# Designing a minibinder against a bacterial PH domain protein

The starting design is an 86-residue helical minibinder that lays its second and third helices across a bacterial PH domain-containing protein. All structures and binding effects here are computed predictions, not experimental measurements.

Target sequence, possibly one domain of the protein: MKSKVQLAPKEDIQLQSLVSTRRADDTLYGTYLATMTSRRIFAEDADGTLLFNYYLKDIDRAEVRESFWKGDGIRLLLHDGNDFVFKLMKDAIHEDAAAARRWVNTINQVLIIWRNQPTPRET

Starting binder: MNKKQLFARTIRRVAKYSFSKIKRLGREDLSGEVDEMLEAVAEKLSFALDYNKDASDEEIEKIFDILEDKYIKKFNFFIEMEKAKR

Co-folded model of the target and the binder:
């Protein structure tokens, strides 16, 4: 699965993975490609339709969401108090749960770096 | 059997196995854990369907049988952990 989202000039991909998460219509889980860049984190379906698109200014932090049954995933906490959870997947069967902590650490590092720089375009 | 029927059958098989086991063990206090496991199964089956949207019913059946076996084994491991707490 390849991203179909056109990136802004100088927007660099930091993380990318197949993920399992709640569908937009809330009917269980679907397959998405999640991408974190120097400006945002977004997820798209196979057609390139965005499930979500969160700019770094809207994200408070990331955490590991631990679950014995559902497997460890990533929780994005937004400044407005909402959150979004996704799981990293290798294929239809195999979760990449071990990568969840590395993703959380990287997301939080990118947020720290972004906060210590001049504000990008707000739109 | 179509993919919707396979989905329902897999959920029913895991549910019947797990609820029957906690009832036999006198551990119906674990029904919340079984419910959480069944949510996890449903989420995984849903992802697998979407990931394999072009697959045949037979191919989906094989994937669902693999997933069913994995959750039954994980449930039995969970039960052994619960027994060790006593």
């Amino acid at each position: 699965m390849k991203s179909k989202v056109q990136l802004a000039p100088k927007e660099d991909i930091q993380l990318q993975s197949l993920v399992s998460t709640r569908r937009a219509d809330d009917t269980l889980y679907g397959t998405y490609l999640a991408t974190m860049t120097s400006r945002r984190i977004f997820a798209e379906d196979a057609d390139g339709t965005l499930l979500f698109n969160y700019y770094l200014k809207d994200i408070d932090r990331a955490e590991v969401r631990e679950s014995f049954w559902k497997g460890d995933g990533i929780r994005l906490l937004l400044h407005d108090g909402n959150d979004f959870v996704f799981k990293l997947m290798k294929d239809a069967i195999h979760e990449d749960a071990a990568a969840a902590r590395r993703w959380v650490n990287t997301i939080n590092q990118v947020l720290i770096i972004w906060r210590n720089q001049p504000t990008p375009r707000e739109t | 059997m179509n993919k919707k029927q396979l989905f329902a059958r897999t959920i029913r098989r895991v549910a019947k196995y797990s609820f029957s086991k906690i009832k036999r063990l006198g551990r119906e206090d674990l029904s919340g854990e079984v419910d959480e496991m069944l949510e996890a199964v449903a989420e995984k089956l849903s992802f697998a369907l979407d990931y394999n949207k072009d697959a045949s019913d037979e191919e989906i059946e094989k994937i669902f049988d693999i997933l069913e076996d994995k959750y039954i084994k994980k449930f039995n491991f969970f039960i052994e952990m619960e027994k060790a707490k006593r």

On helix 2, binder F47 and Y51 rest against a surface that includes target L18 and A92. Binder E39 and E43 form salt bridges with target K70, while binder D50 pairs with target R23 and hydrogen-bonds to target T31. Helices 2 and 3 together surround W69 in a target loop, and helix 3 also covers target F68 and I93. Each round mutates the template, meaning the best design so far.

1. What does E33D+Y51M do? Predicted binding is much weaker. On helix 2, the shorter D33 still hydrogen-bonds to target W69. M51 stays against target D91 and A92, but lacks the tyrosine's contact with target L18 and its backbone hydrogen bond to T31. Those losses may matter, though neither mutation is tested alone. The starting design remains the template.

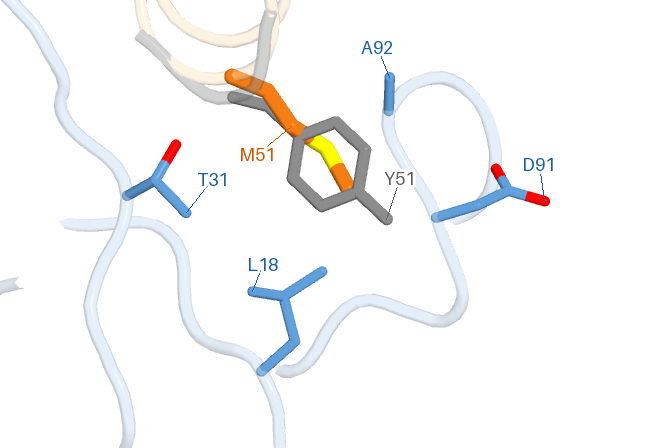
Y51M beside target L18, T31, D91 and A92, with the old side chain gray, the new one orange and target residues blue. Dashes in these pictures mark polar contacts in a single prediction; the text follows the consensus of the predictions, so the two can differ.

2. How does E33D+M37L+E43F+A48V, all on helix 2, fare? It is predicted to weaken binding greatly. F43 still meets target Y29, but an uncharged ring cannot keep the salt bridge to target K70. L37 maintains contact with target W69, D33 only grazes it, and position 48 stays marginal beside target A92. Binder S46 and Y51 also lose their hydrogen bonds to target Y29 and T31.

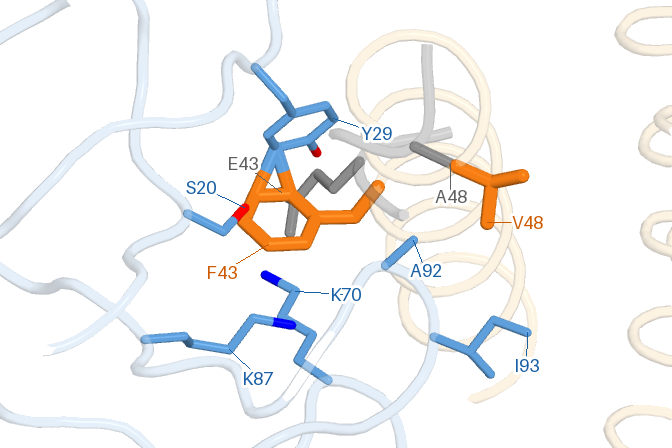
E43F and A48V with target S20, Y29, K70, K87, A92 and I93.

3. What about just E33D+E43F? Predicted binding is again far weaker. F43 lies against target L28, Y29 and K70 without pairing charges, D33 hardly reaches target W69, and binder D50 loses its salt bridge to target R23. Extra nonpolar contact seems a poor trade for these polar links.

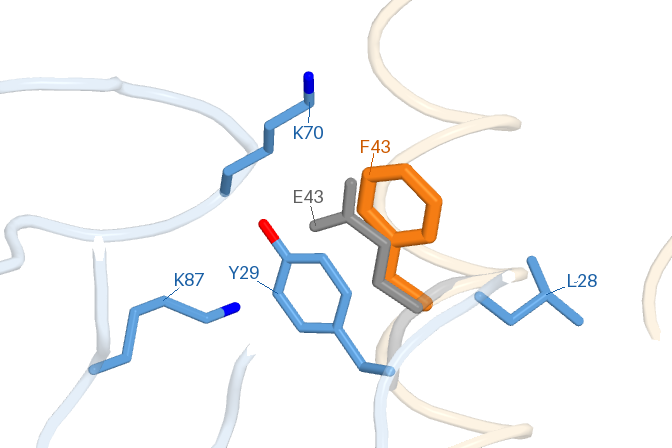
E43F among target L28, Y29, K70 and K87.

4. Where does E43W+L67E+M81H lead? To much weaker predicted binding. The mutations replace the acid facing target K70 with a bulky ring and, on helix 3, put a charge beside target I93 and a polar ring beside target F68. Each could be a mismatch, but the variant has no reliable pose in which to check.

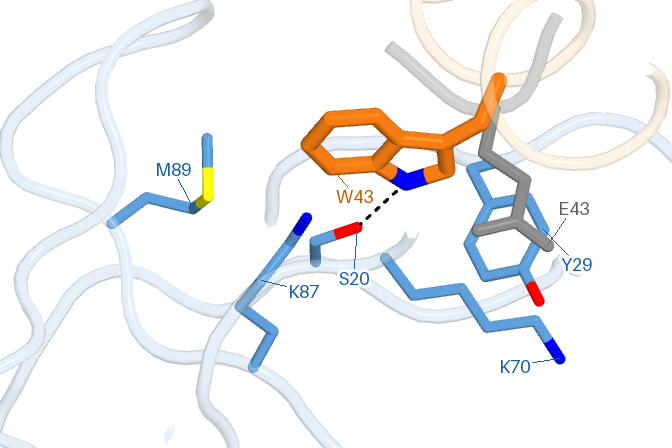
E43W with target S20, Y29, K70, K87 and M89.

5. What follows from E43Y+D50L+K74E+F75R? The set is predicted to weaken binding sharply. Helix 2 gives up acids that paired with target K70 and R23, while helix 3 reverses one charge and adds another beside target F68 and W69. The binder's placement is uncertain, so its new contacts are unknown.

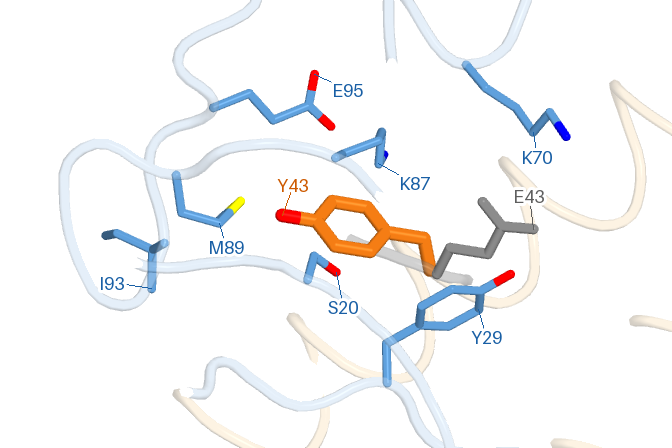
E43Y with nearby target residues including Y29, K70 and K87.

6. How does the design respond to S46F+Y71V? Predicted binding is weaker. On helix 2, F46 keeps contact with target L28 but has no hydroxyl to bond with the backbone of target Y29, a plausible cost. On helix 3, V71 loses a faint contact with target W69. Binder K44 also drops its hydrogen bond to target I93 and sits near the like-charged target K87.

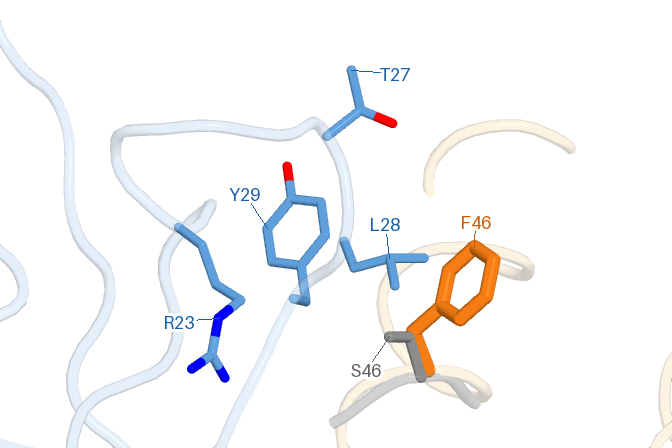
S46F beside target R23, T27, L28 and Y29.

7. What happens with K70Q+Y71F+F77Y on the binder's third helix? Predicted binding is stronger, and this becomes the template. Y77 keeps an aromatic ring against target F68, while Q70 and F71 only skim target I93 and W69, much as their predecessors did. The contacts change too little to explain the gain.

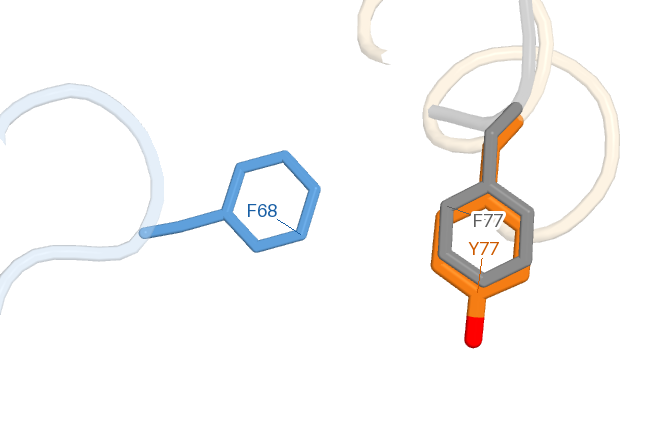
F77Y next to target F68.

8. What is the effect of E36D+K44H+Y51N? These helix 2 mutations are predicted to weaken binding greatly. D36 gains a salt bridge to target K70, while binder E43 switches from that lysine to target K87 and S20. H44 loses the links to target I93 and E95, and the small, polar N51 gives up the tyrosine's packing and its backbone hydrogen bond to target T31. The new charge pairs apparently do not compensate.

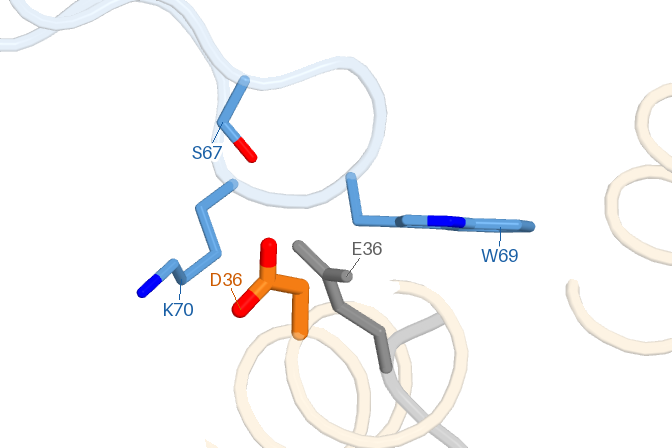
E36D near target S67, W69 and K70.

9. How does A40Q+E43W+D50S+I66M compare with the template? Its predicted binding is far weaker. The small A40 had fitted against target W69 and K70, E43 and D50 had supplied salt bridges, and I66 on helix 3 had touched target I93. Crowding and lost charge pairing are possible causes, but no dependable pose emerges.

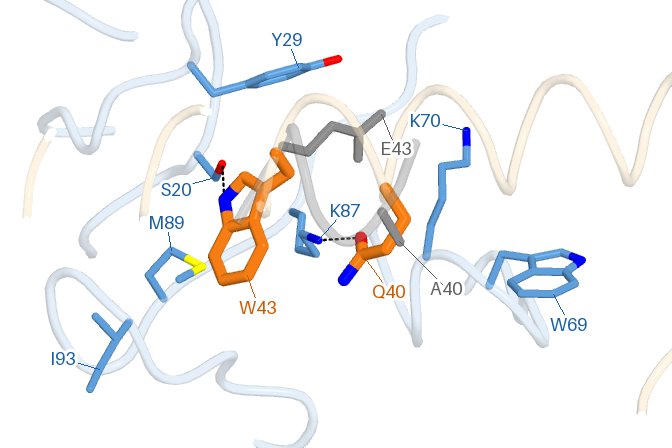
E43W and A40Q with target residues including Y29, W69 and K70.

10. What comes of E33Q+D50E+F78W? Much weaker predicted binding. Q33 still hydrogen-bonds to target W69, and W78 on helix 3 still covers target F68 and W69. E50 keeps its charge yet loses the salt bridge to target R23 and the hydrogen bonds to target T31, and binder S46 and Y51 lose hydrogen bonds too. This suggests that length matters at position 50, where glutamate adds just one carbon.

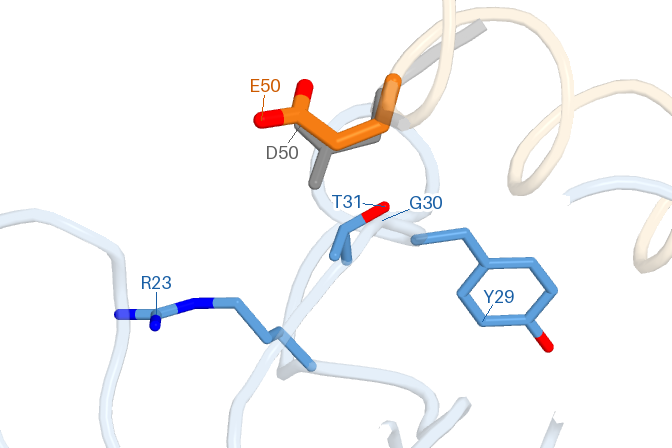
D50E beside target R23, Y29, G30 and T31.

11. And E36D+Y51A+I66E? This combination is predicted to weaken binding substantially. A51 no longer holds the target surface around L18 and A92, and the charged E66 leaves the nonpolar target I93. The binder shifts, with D36 taking over target K70 and E43 again turning to target K87 and S20. Lost packing on both helices may allow that slide.

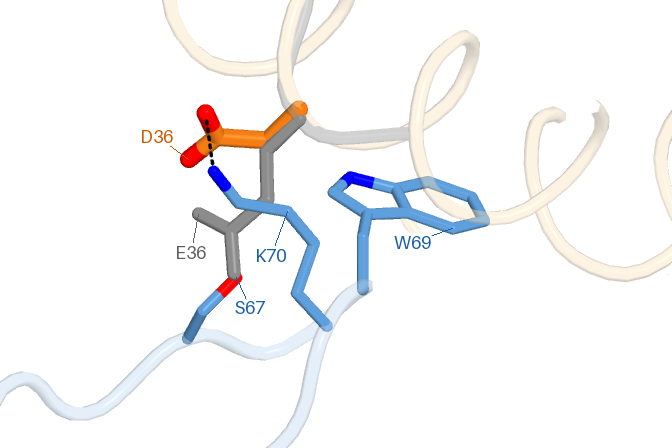
E36D with target S67, W69 and K70, the old binder laid onto the new pose.

12. What does Y51M+L67I change? Predicted binding becomes far weaker. M51 retains contact with target L18, D91 and A92, but its backbone hydrogen bond to target T31 is gone. On helix 3, I67 branches closer to the backbone than leucine and no longer rests on target I93. Either loss could contribute, even though both new residues are hydrophobic.

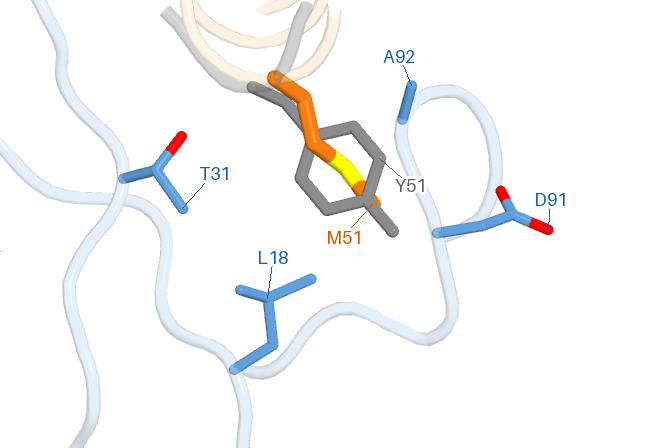
Y51M with target L18, T31, D91 and A92.

13. How does E36M+D50N+K74R turn out? It is predicted to weaken binding by a wide margin. R74 preserves the lysine's contacts with target F68 and W69, whereas M36 only brushes W69. The neutral N50 hydrogen-bonds to the backbone of target Y29 and leaves target R23 and T31. Aspartate's shape without its charge appears insufficient here.

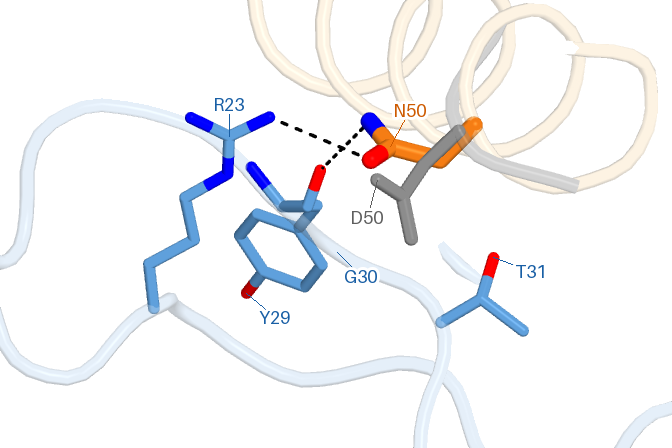
D50N beside target R23, Y29, G30 and T31.

14. What results from E43Y+D50N? Predicted binding is much weaker. Both mutations neutralize helix 2 acids that paired with target K70 and R23. The variant cannot be placed with confidence, which would fit a role for those pairs in positioning the helix.

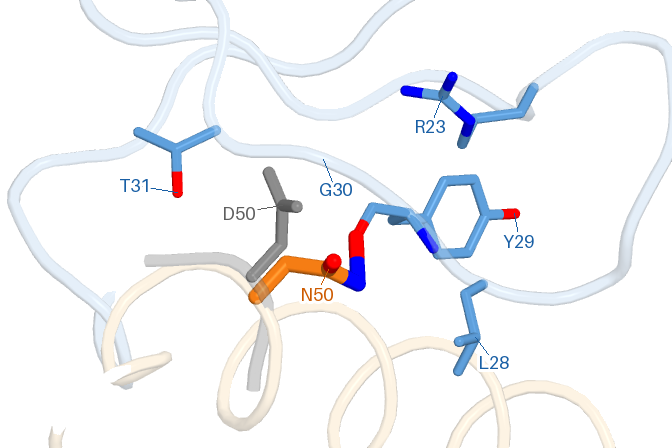
D50N with target R23, L28, Y29, G30 and T31.

15. Where does E43R+F47Y+I66T take the design? Toward far weaker predicted binding. R43 puts a positive charge where an acid faced target K70, Y47 adds a hydroxyl to a ring nestled by target M89 and A92, and T66 offers target I93 less nonpolar surface. Repulsion is one possible cause, but the pose is too uncertain to tell.

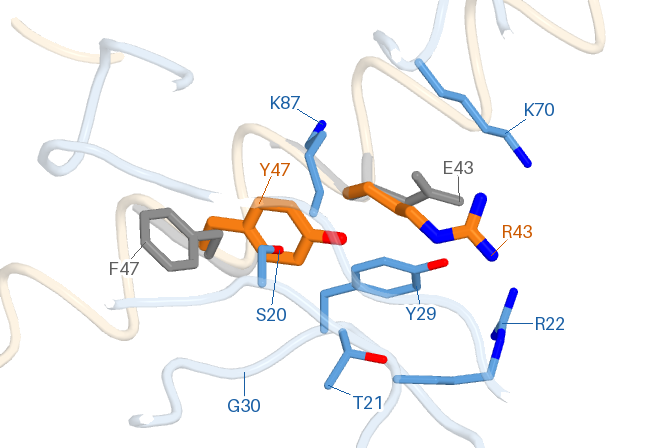
F47Y and E43R with target residues including S20, Y29 and K70, the variant laid onto the earlier design's pose.

16. What does K44N+Y51M do? The pair is predicted to strengthen binding and joins the template. N44 gives up target I93 and E95, and binder D50 loses its hydrogen bond to the side chain of target T31. However, M51 touches target L18, T31, D91 and A92 and, unlike in rounds 1 and 12, keeps its backbone hydrogen bond to T31. New hydrogen bonds link the backbone of binder F47 to target T31, and binder Q70 to the backbone of target I93. Methionine's value seems to depend on the mutations accompanying it.

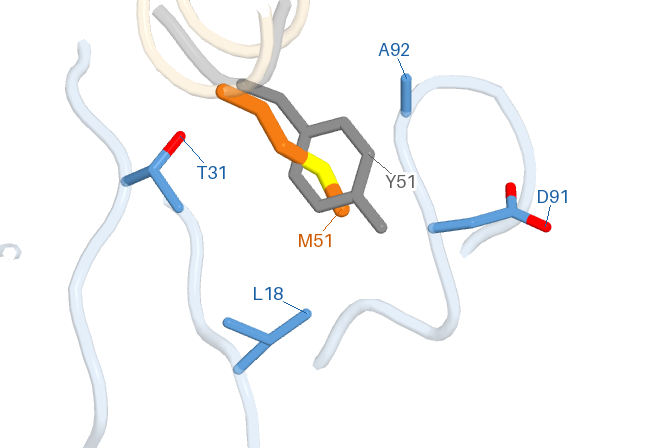
Y51M among target L18, T31, D91 and A92.

17. How does K16T+R27M+L49A+N52Y fare? Predicted binding is stronger, and all four are kept. Positions 16 on helix 1, 27 in a loop and 49 on helix 2 make no lasting contact with the target before or after. The larger Y52 settles against target A92, which asparagine scarcely reached, and binder F47 gains contact with target V19. That packing may help, but no single mutation can be credited.

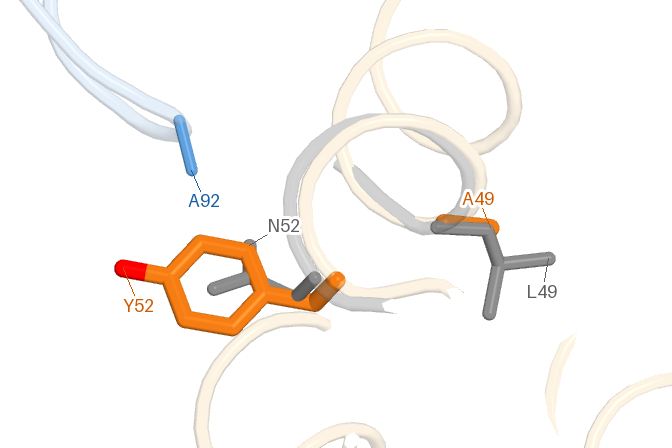
N52Y and L49A with target A92.

The best design comes from round 17 and carries K16T+R27M+K44N+L49A+Y51M+N52Y+K70Q+Y71F+F77Y. Its predicted binding is much stronger than the starting design's, and its interface is modelled with confidence.

Final binder: MNKKQLFARTIRRVATYSFSKIKRLGMEDLSGEVDEMLEAVAENLSFAADMYKDASDEEIEKIFDILEDQFIKKFNYFIEMEKAKR

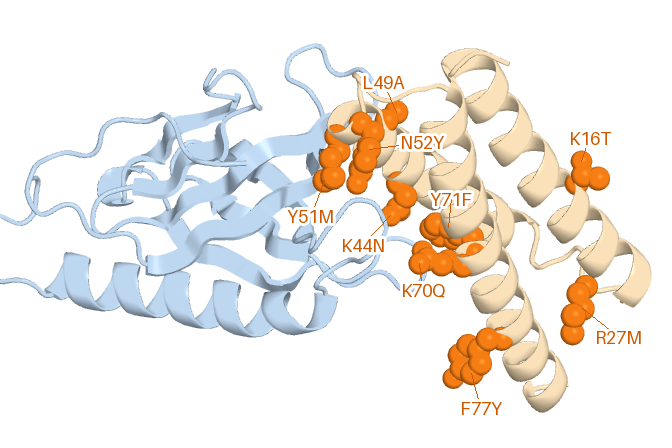
The whole final complex, with the target pale blue, the binder pale orange and side chains that differ from the start as orange spheres.

What does this target want from a binder? On helix 2, the predictions favor glutamate at 43 for target K70 and aspartate at 50 for target R23 and T31. Around them, they favor a small hydroxyl side chain at 46 for the backbone of target Y29, and sizeable hydrophobic or aromatic residues at 47, 51 and 52 over target A92. The backbone at 47 and 51 stays within hydrogen-bonding reach of target T31.

The favored designs also keep the target's hydrophobic loop residues covered. Binder E36, M37, A40 and F75 surround target W69, with binder E33 supplying a hydrogen bond. Binder K74, Y77, F78 and M81 offer long or aromatic side chains to target F68, and the aliphatic binder residues I66 and L67 meet target I93.

The predictions argue against rings or a positive charge at 43, a longer or neutral residue at 50, bulk at 46, small residues at 51, and acids facing target I93. Every mutation is tested alongside others, so these preferences are inferences from combinations.